# Mutating a minibinder against a Halorhabdus hydrogenase maturation protease

The target is a hydrogenase maturation protease from Halorhabdus.

Target sequence: MTADRAIVALGNPYRRDDGIGPALVDRLREEGLPSVDCLDLGDAGFDLVHVVADYDAVVIVDAVDFGGDPGEIVVFDPADPATAPDRRGTHGTDPFELLDVATRLSDSTTPIRVVGVQPAETGYGDELSPPVAESLSAGCRTLSETVRSL

Starting binder sequence: MVTIRMTDFDGNEQEVELPSVNPEYLHIEVGVMFYYQFKLKIKSAEETELSDGIFEVEIETKDGDIYIFRITIKDNEVDVELEEEIPA

A model of the two together, with the target as the first chain:
Amino acid sequence: MTADRAIVALGNPYRRDDGIGPALVDRLREEGLPSVDCLDLGDAGFDLVHVVADYDAVVIVDAVDFGGDPGEIVVFDPADPATAPDRRGTHGTDPFELLDVATRLSDSTTPIRVVGVQPAETGYGDELSPPVAESLSAGCRTLSETVRSL
Amino acid sequence: MVTIRMTDFDGNEQEVELPSVNPEYLHIEVGVMFYYQFKLKIKSAEETELSDGIFEVEIETKDGDIYIFRITIKDNEVDVELEEEIPA
């Protein structure tokens, strides 16, 4: 049975702190959130567009380099400049470009929030850095609170 | 502003305006427009530059069908034309 809300993890669990999203979703699945699907989408791709179309509210969790201390958590609306942090550049496809195009083309007003965790280390490896690993409990609480507030 | 216009075999059109278009990411814009116009879920999209200002985007649906679009960029207009539909 499909829930009416989704928490969507982006990121690569084999690139150290870029795996924070998947790690958080794994923990939330073990807790079992009522009426919330926890999805691991890896690299954003078109499944992100499909999820936004299929759910009543979406929270995206990913590593976000906003110049904070490692493990620091921010919550923002990706379409609202007043809430968005100054983000440092990333390589490749920007998932927010996918969302921007989808918003312009759809009749949907699905609320979206991003929960970003400041990474420290993103080289090859399957372990989170200590400060990012220490943020797991706070990250799960933030995700639960954020999805409920939508 | 850049206008992207997608046309299918039946002459149906969808149009979107964006502040700018990065040619390296045409598969994103075409893919999203495809989803909303064709109502088919996408497995993947790949782009290939054919010549200066002319691209091809190949979309594979979750059902395995292949859609091939030709994209022509000129000035502030991007024309996206369906060229081929290959059933799974």

All structures and binding effects here are computed predictions, not measurements.

## Step 1

With the binder's Gly31 to Asp and Lys41 to Glu, predicted affinity falls sharply from that of the starting design, our running best. No reliable pose emerges. Lys41 lay against the target's His50 and formed a salt bridge with its Asp54, which glutamate would likely repel. Aspartate at helix position 31 also puts charge near the target's hydrophobic Phe46, so either mutation could be responsible.

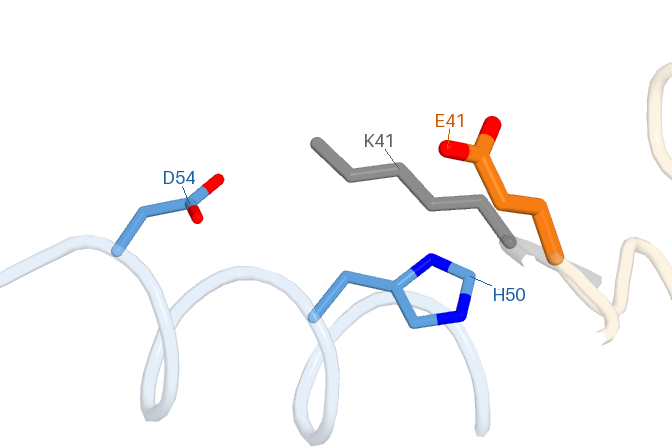
Lys41 to Glu beside His50 and Asp54, with the old side chain gray, the new one orange and target residues blue. Here and below, any dashes link polar atoms that lie close in one sampled model; the text follows the consensus of the predictions, so the two can differ.

## Step 2

Gly31 to Ala with Lys41 to Ala: a large predicted impairment. Again the binder finds no convincing pose, this time without any added acid. Losing the salt bridge to the target's Asp54 may be enough, or position 31 may lack room for even a methyl group.

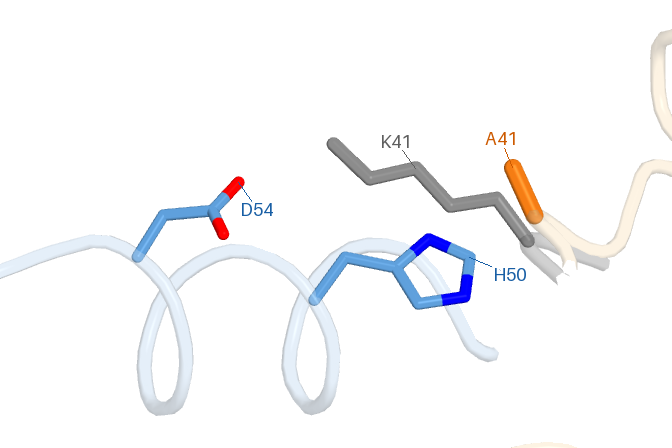
Lys41 to Ala, overlaid on the earlier pose, with the target's His50 and Asp54.

## Step 3

Here's the takeaway for Tyr25 to Trp and Lys41 to Tyr: predicted binding holds steady. Loop position 25 goes from grazing the target's Glu97 to resting on its Asp94. Tyr41 keeps the contact with the target's His50 and replaces the salt bridge to Asp54 with a hydrogen bond, suggesting that positive charge is optional here. Neither mutation is kept.

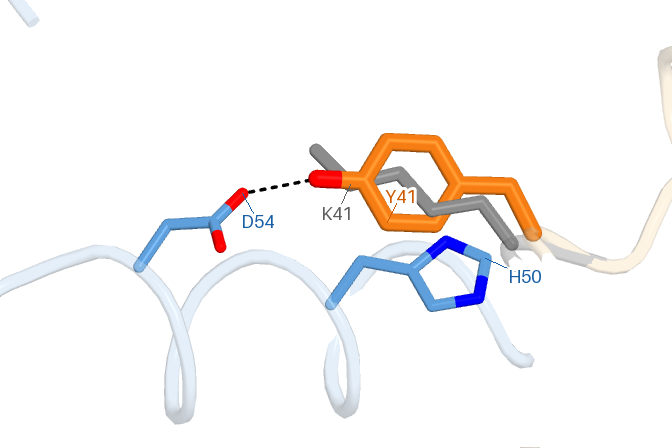
Lys41 to Tyr with the target's His50 and Asp54.

## Step 4

Relative to the running best, Gln14 to Asn with Pro19 to Trp is predicted to bind worse. The shorter asparagine loses glutamine's hold on the target's Leu105. Trp19 settles against the target's Arg104, which proline only brushed, and the binder's Leu18 reaches Leu105. Those gains apparently cannot offset the lost strand contact or the loss of proline's rigidity.

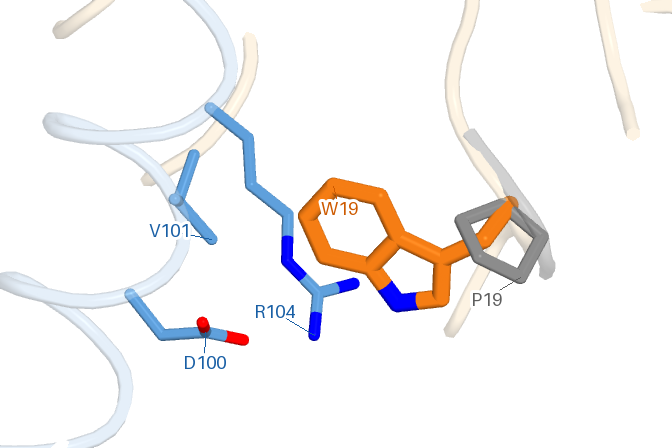
Pro19 to Trp near the target's Asp100, Val101 and Arg104, with the old binder overlaid on the new pose.

## Step 5

The variant with Ile28 to Gln and Tyr35 to Asp is predicted to perform far worse than the running best. It has no dependable pose. Both positions are on the binder's helix, where Ile28 met the target's Thr93 and Leu98, and Tyr35 covered its Val49, His50 and Ala53. Polar replacements probably suit these largely nonpolar patches poorly.

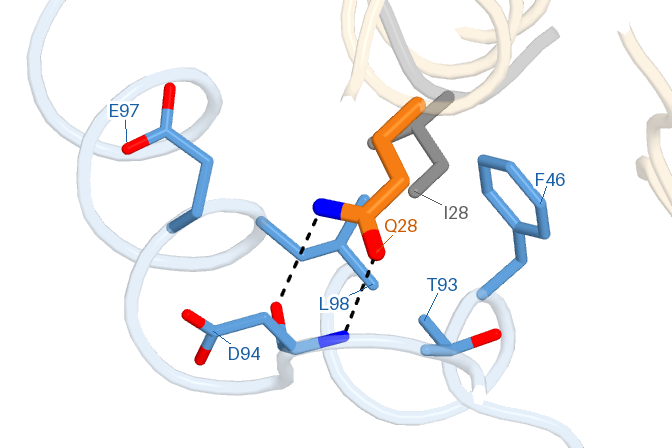
Ile28 to Gln among the target's Phe46, Thr93, Asp94, Glu97 and Leu98.

## Step 6

Val16 to Leu with Ile42 to Val improves predicted affinity. Both keep their partners: strand residue 16 lies on the target's Arg104 and Leu105, while loop residue 42 touches its Phe46 and makes a backbone hydrogen bond to its His50. The binder's Val32 newly reaches the target's Val49, hinting at a snugger fit. The credit cannot be divided, and both mutations enter the running best.

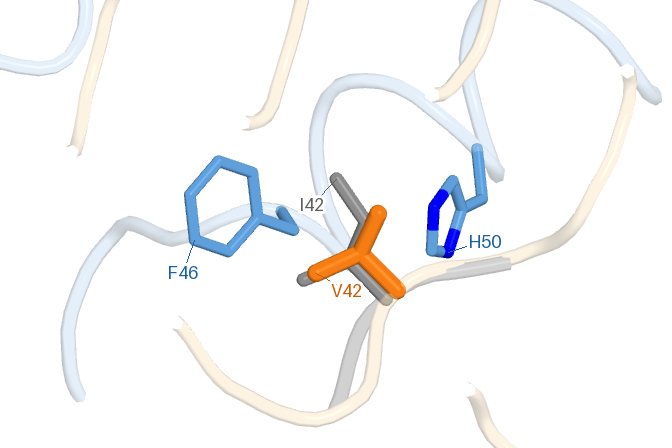
Ile42 to Val with the target's Phe46 and His50.

## Step 7

After Tyr35 to Ile and Lys41 to Asp, modelled affinity drops far below the running best. Ile35 trades the target's Ala53 for Phe46, and Asp41 still touches His50 but cannot form the salt bridge to Asp54. The whole binder shifts. Its Pro19 and Tyr25 gain contacts, but Gln14 and Leu16 come off the target's Arg104 and Leu105 patch, which may explain much of the loss.

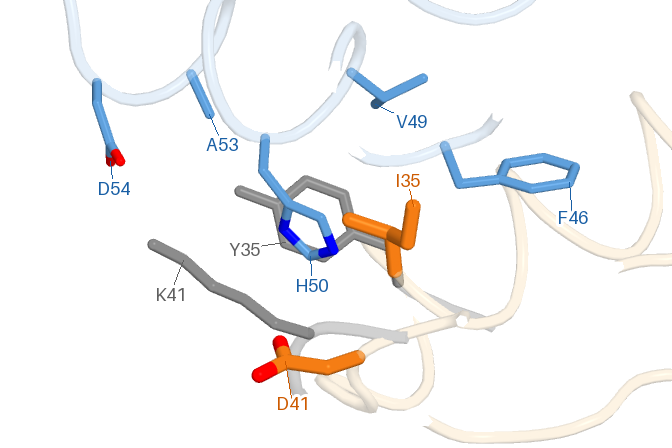
Tyr35 to Ile and Lys41 to Asp with the target's Phe46, Val49, His50, Ala53 and Asp54.

## Step 8

His27 to Trp with Val42 to Tyr: a severe predicted impairment. The modelled binder no longer settles into a credible pose. His27 only skimmed the target's Phe46, while Val42 sat against it. Larger rings may crowd that spot and disturb the binder's backbone hydrogen bond to the target's His50.

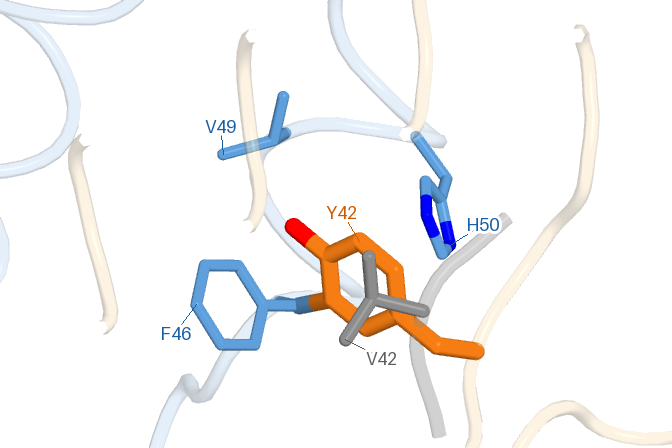
Val42 to Tyr with the target's Phe46, Val49 and His50.

## Step 9

For Tyr25 to Asp and Tyr35 to Phe, the takeaway is that predicted binding improves. Phe35 covers the target's Val49, His50 and Ala53 just as tyrosine did, and shedding the hydroxyl may suit that patch. Position 25, which had no stable contact in the running best, now puts a negative charge near the target's Glu97, ordinarily a liability. The contacts do not explain the gain, but both mutations are carried forward.

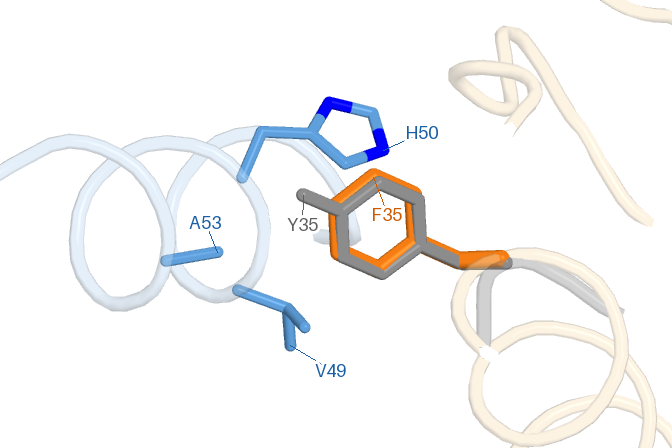
Tyr35 to Phe with the target's Val49, His50 and Ala53.

## Step 10

Compared with the running best, Glu15 to Trp with Val42 to Met is expected to bind much worse. No trustworthy pose results. Glu15 was at the fringe of the target's Leu105, whereas Val42 directly met its Phe46. As with tyrosine, a longer side chain at 42 may not fit, though the tryptophan could also be at fault.

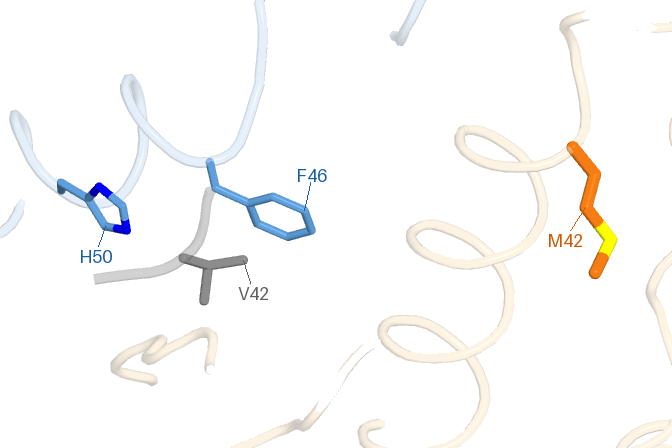
Val42 to Met, overlaid on the earlier pose, with the target's Phe46 and His50.

## Step 11

The variant with Phe35 to Tyr and Val42 to Ile is expected to perform worse than the running best. These mutations restore the starting residues and keep the same partners, while the binder's Ile28 regains the target's Thr93. The contacts offer no clear reason for the decline. Since Leu16 and Asp25 remain, at least one of Phe35 and Val42 appears to help in its own right.

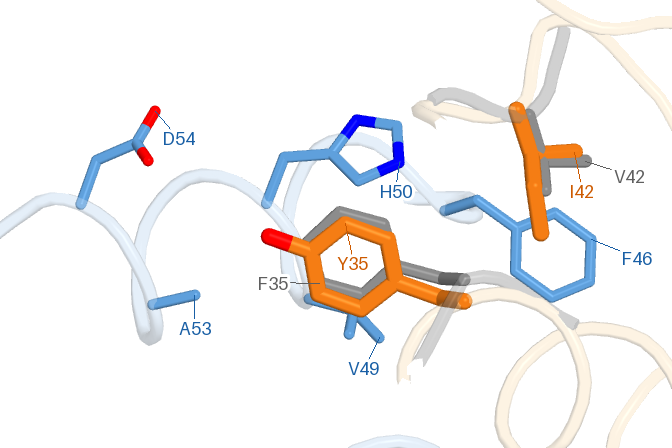
Phe35 to Tyr and Val42 to Ile with the target's Phe46, Val49, His50, Ala53 and Asp54.

## Step 12

Met6 to Ile with His27 to Phe greatly weakens predicted affinity. Strand position 6 makes no lasting target contact either way, and position 27 still just grazes the target's Phe46. Elsewhere, the binder's Gln14 and Leu16 lose their grip on the target's Arg104 and Leu105 patch as Leu18 and Pro19 gain contacts there. The effect seems indirect, perhaps through altered packing within the binder.

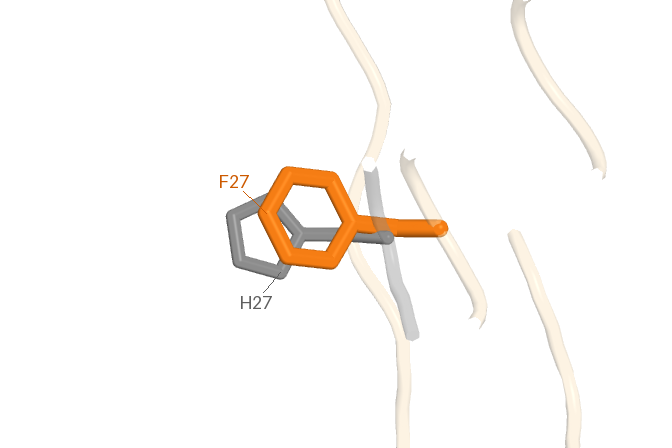
His27 to Phe, with no target residue near enough to be drawn.

## Step 13

With Leu16 to Ala and Ala45 to Met, computed affinity decreases steeply. Ala16 leaves the target's Arg104 and scarcely reaches its Leu105. The binder's Gln14 also loses Leu105, Glu17 loses a backbone hydrogen bond to Arg104, and Val32 comes off the target's Val49. Met45 stays on the target's Phe46, and Leu18 and Phe35 add contacts, but these apparently cannot make up for the loosened strand.

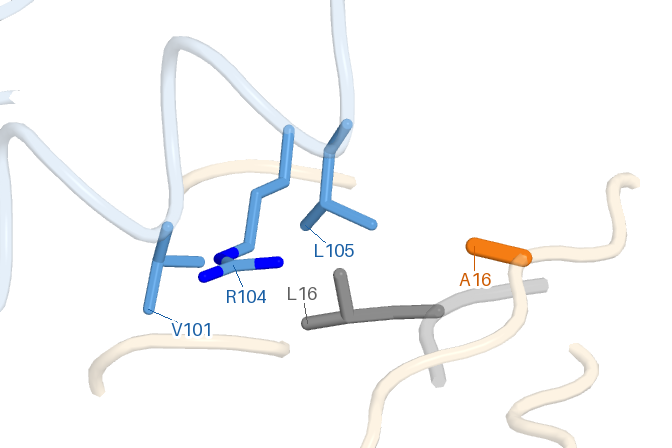
Leu16 to Ala with the target's Val101, Arg104 and Leu105.

## Step 14

Gly31 to Phe with Ala45 to Asn: a major predicted impairment. The binder has no reliable placement. Gly31 lay at the edge of the target's Phe46, and Ala45 rested against that ring. A bulky residue at 31 may hold the helix away, while asparagine brings a polar group to a hydrophobic contact. Aspartate, alanine and phenylalanine at 31 have now all accompanied a lost pose, though never alone.

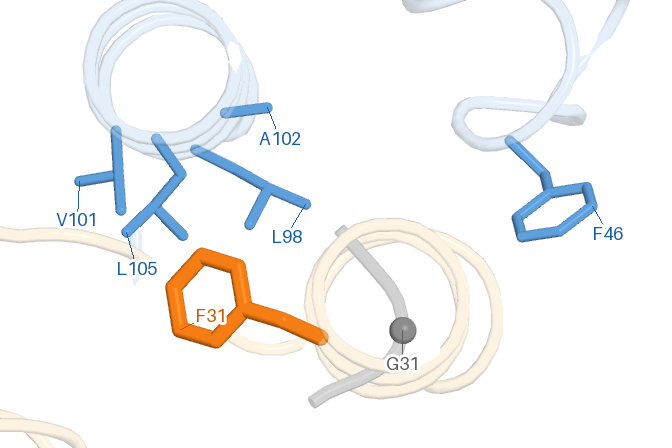
Gly31 to Phe among the target's Phe46, Leu98, Val101, Ala102 and Leu105.

## Step 15

The takeaway for Val42 to Glu and Lys62 to Arg is that predicted binding deteriorates badly. No convincing pose remains. Arginine could in principle preserve Lys62's salt bridge to the target's Asp47. That makes Glu42 the likelier cause, since it places a longer, charged side chain against the target's Phe46.

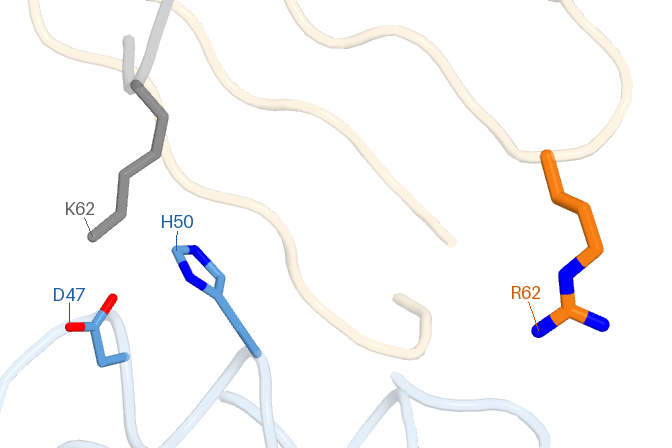
Lys62 to Arg, overlaid on the earlier pose, with the target's Asp47 and His50.

## Step 16

Relative to the running best, Asp25 to His with Phe35 to Ser is predicted to bind worse. His25 replaces a like-charge encounter with a hydrogen bond and close contact to the target's Glu97, which the binder's Ile28 now touches too. But Ser35 abandons the target's Val49 and Ala53 and only brushes His50. The missing ring likely outweighs those gains.

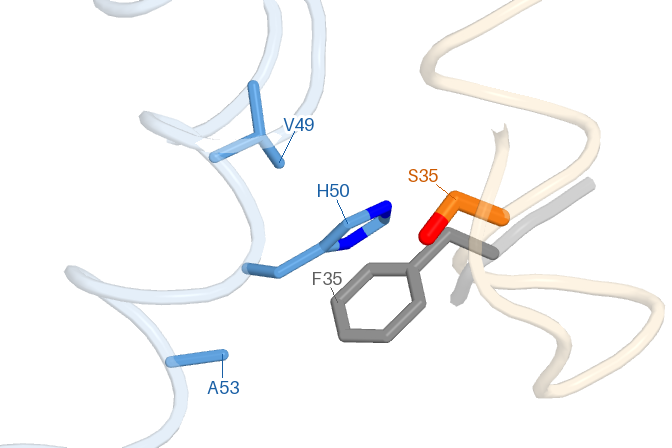
Phe35 to Ser with the target's Val49, His50 and Ala53.

## What this target wants

The overall best is the step 9 design, combining Val16 to Leu, Tyr25 to Asp, Tyr35 to Phe and Ile42 to Val. It has a confidently modelled interface and is predicted to bind far better than the start.

Final binder sequence: MVTIRMTDFDGNEQELELPSVNPEDLHIEVGVMFFYQFKLKVKSAEETELSDGIFEVEIETKDGDIYIFRITIKDNEVDVELEEEIPA

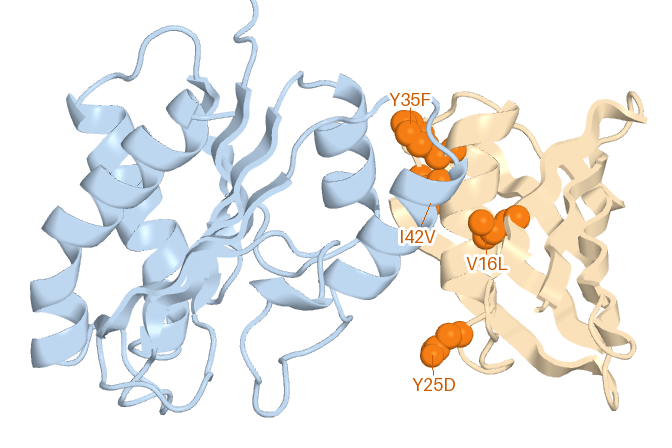
The final complex, with the target pale blue, the binder pale orange and side chains that differ from the start as orange spheres.

The predictions favor a hydrophobic binder helix laid against the target's helices. Ile28 meets the target's Leu98, while Val32, Met33 and Tyr36 gather around its Leu105, with Val32 and Tyr36 also reaching Val49. Position 35 seems to want an aromatic ring, preferably phenylalanine, over the target's Val49, His50 and Ala53.

On one flank, the favored designs keep the binder's Gln14, Leu16, Glu17 backbone and Leu18 against the target's Arg104 and Leu105 patch. On the other, they keep small residues near the target's Phe46: Gly31, Val42 and Ala45. Position 41 appears to need a side chain that rests on the target's His50 and bonds to Asp54, as lysine and tyrosine do, while Lys62 pairs with the target's Asp47. Position 25 looks more permissive.

Because every mutation came in a pair, the cautions are inferences. The predictions argue against acids at 41, bulk or charge at 31 and 42, larger rings at 27, polar replacements at 28 and 35, and shortened side chains at 14 and 16.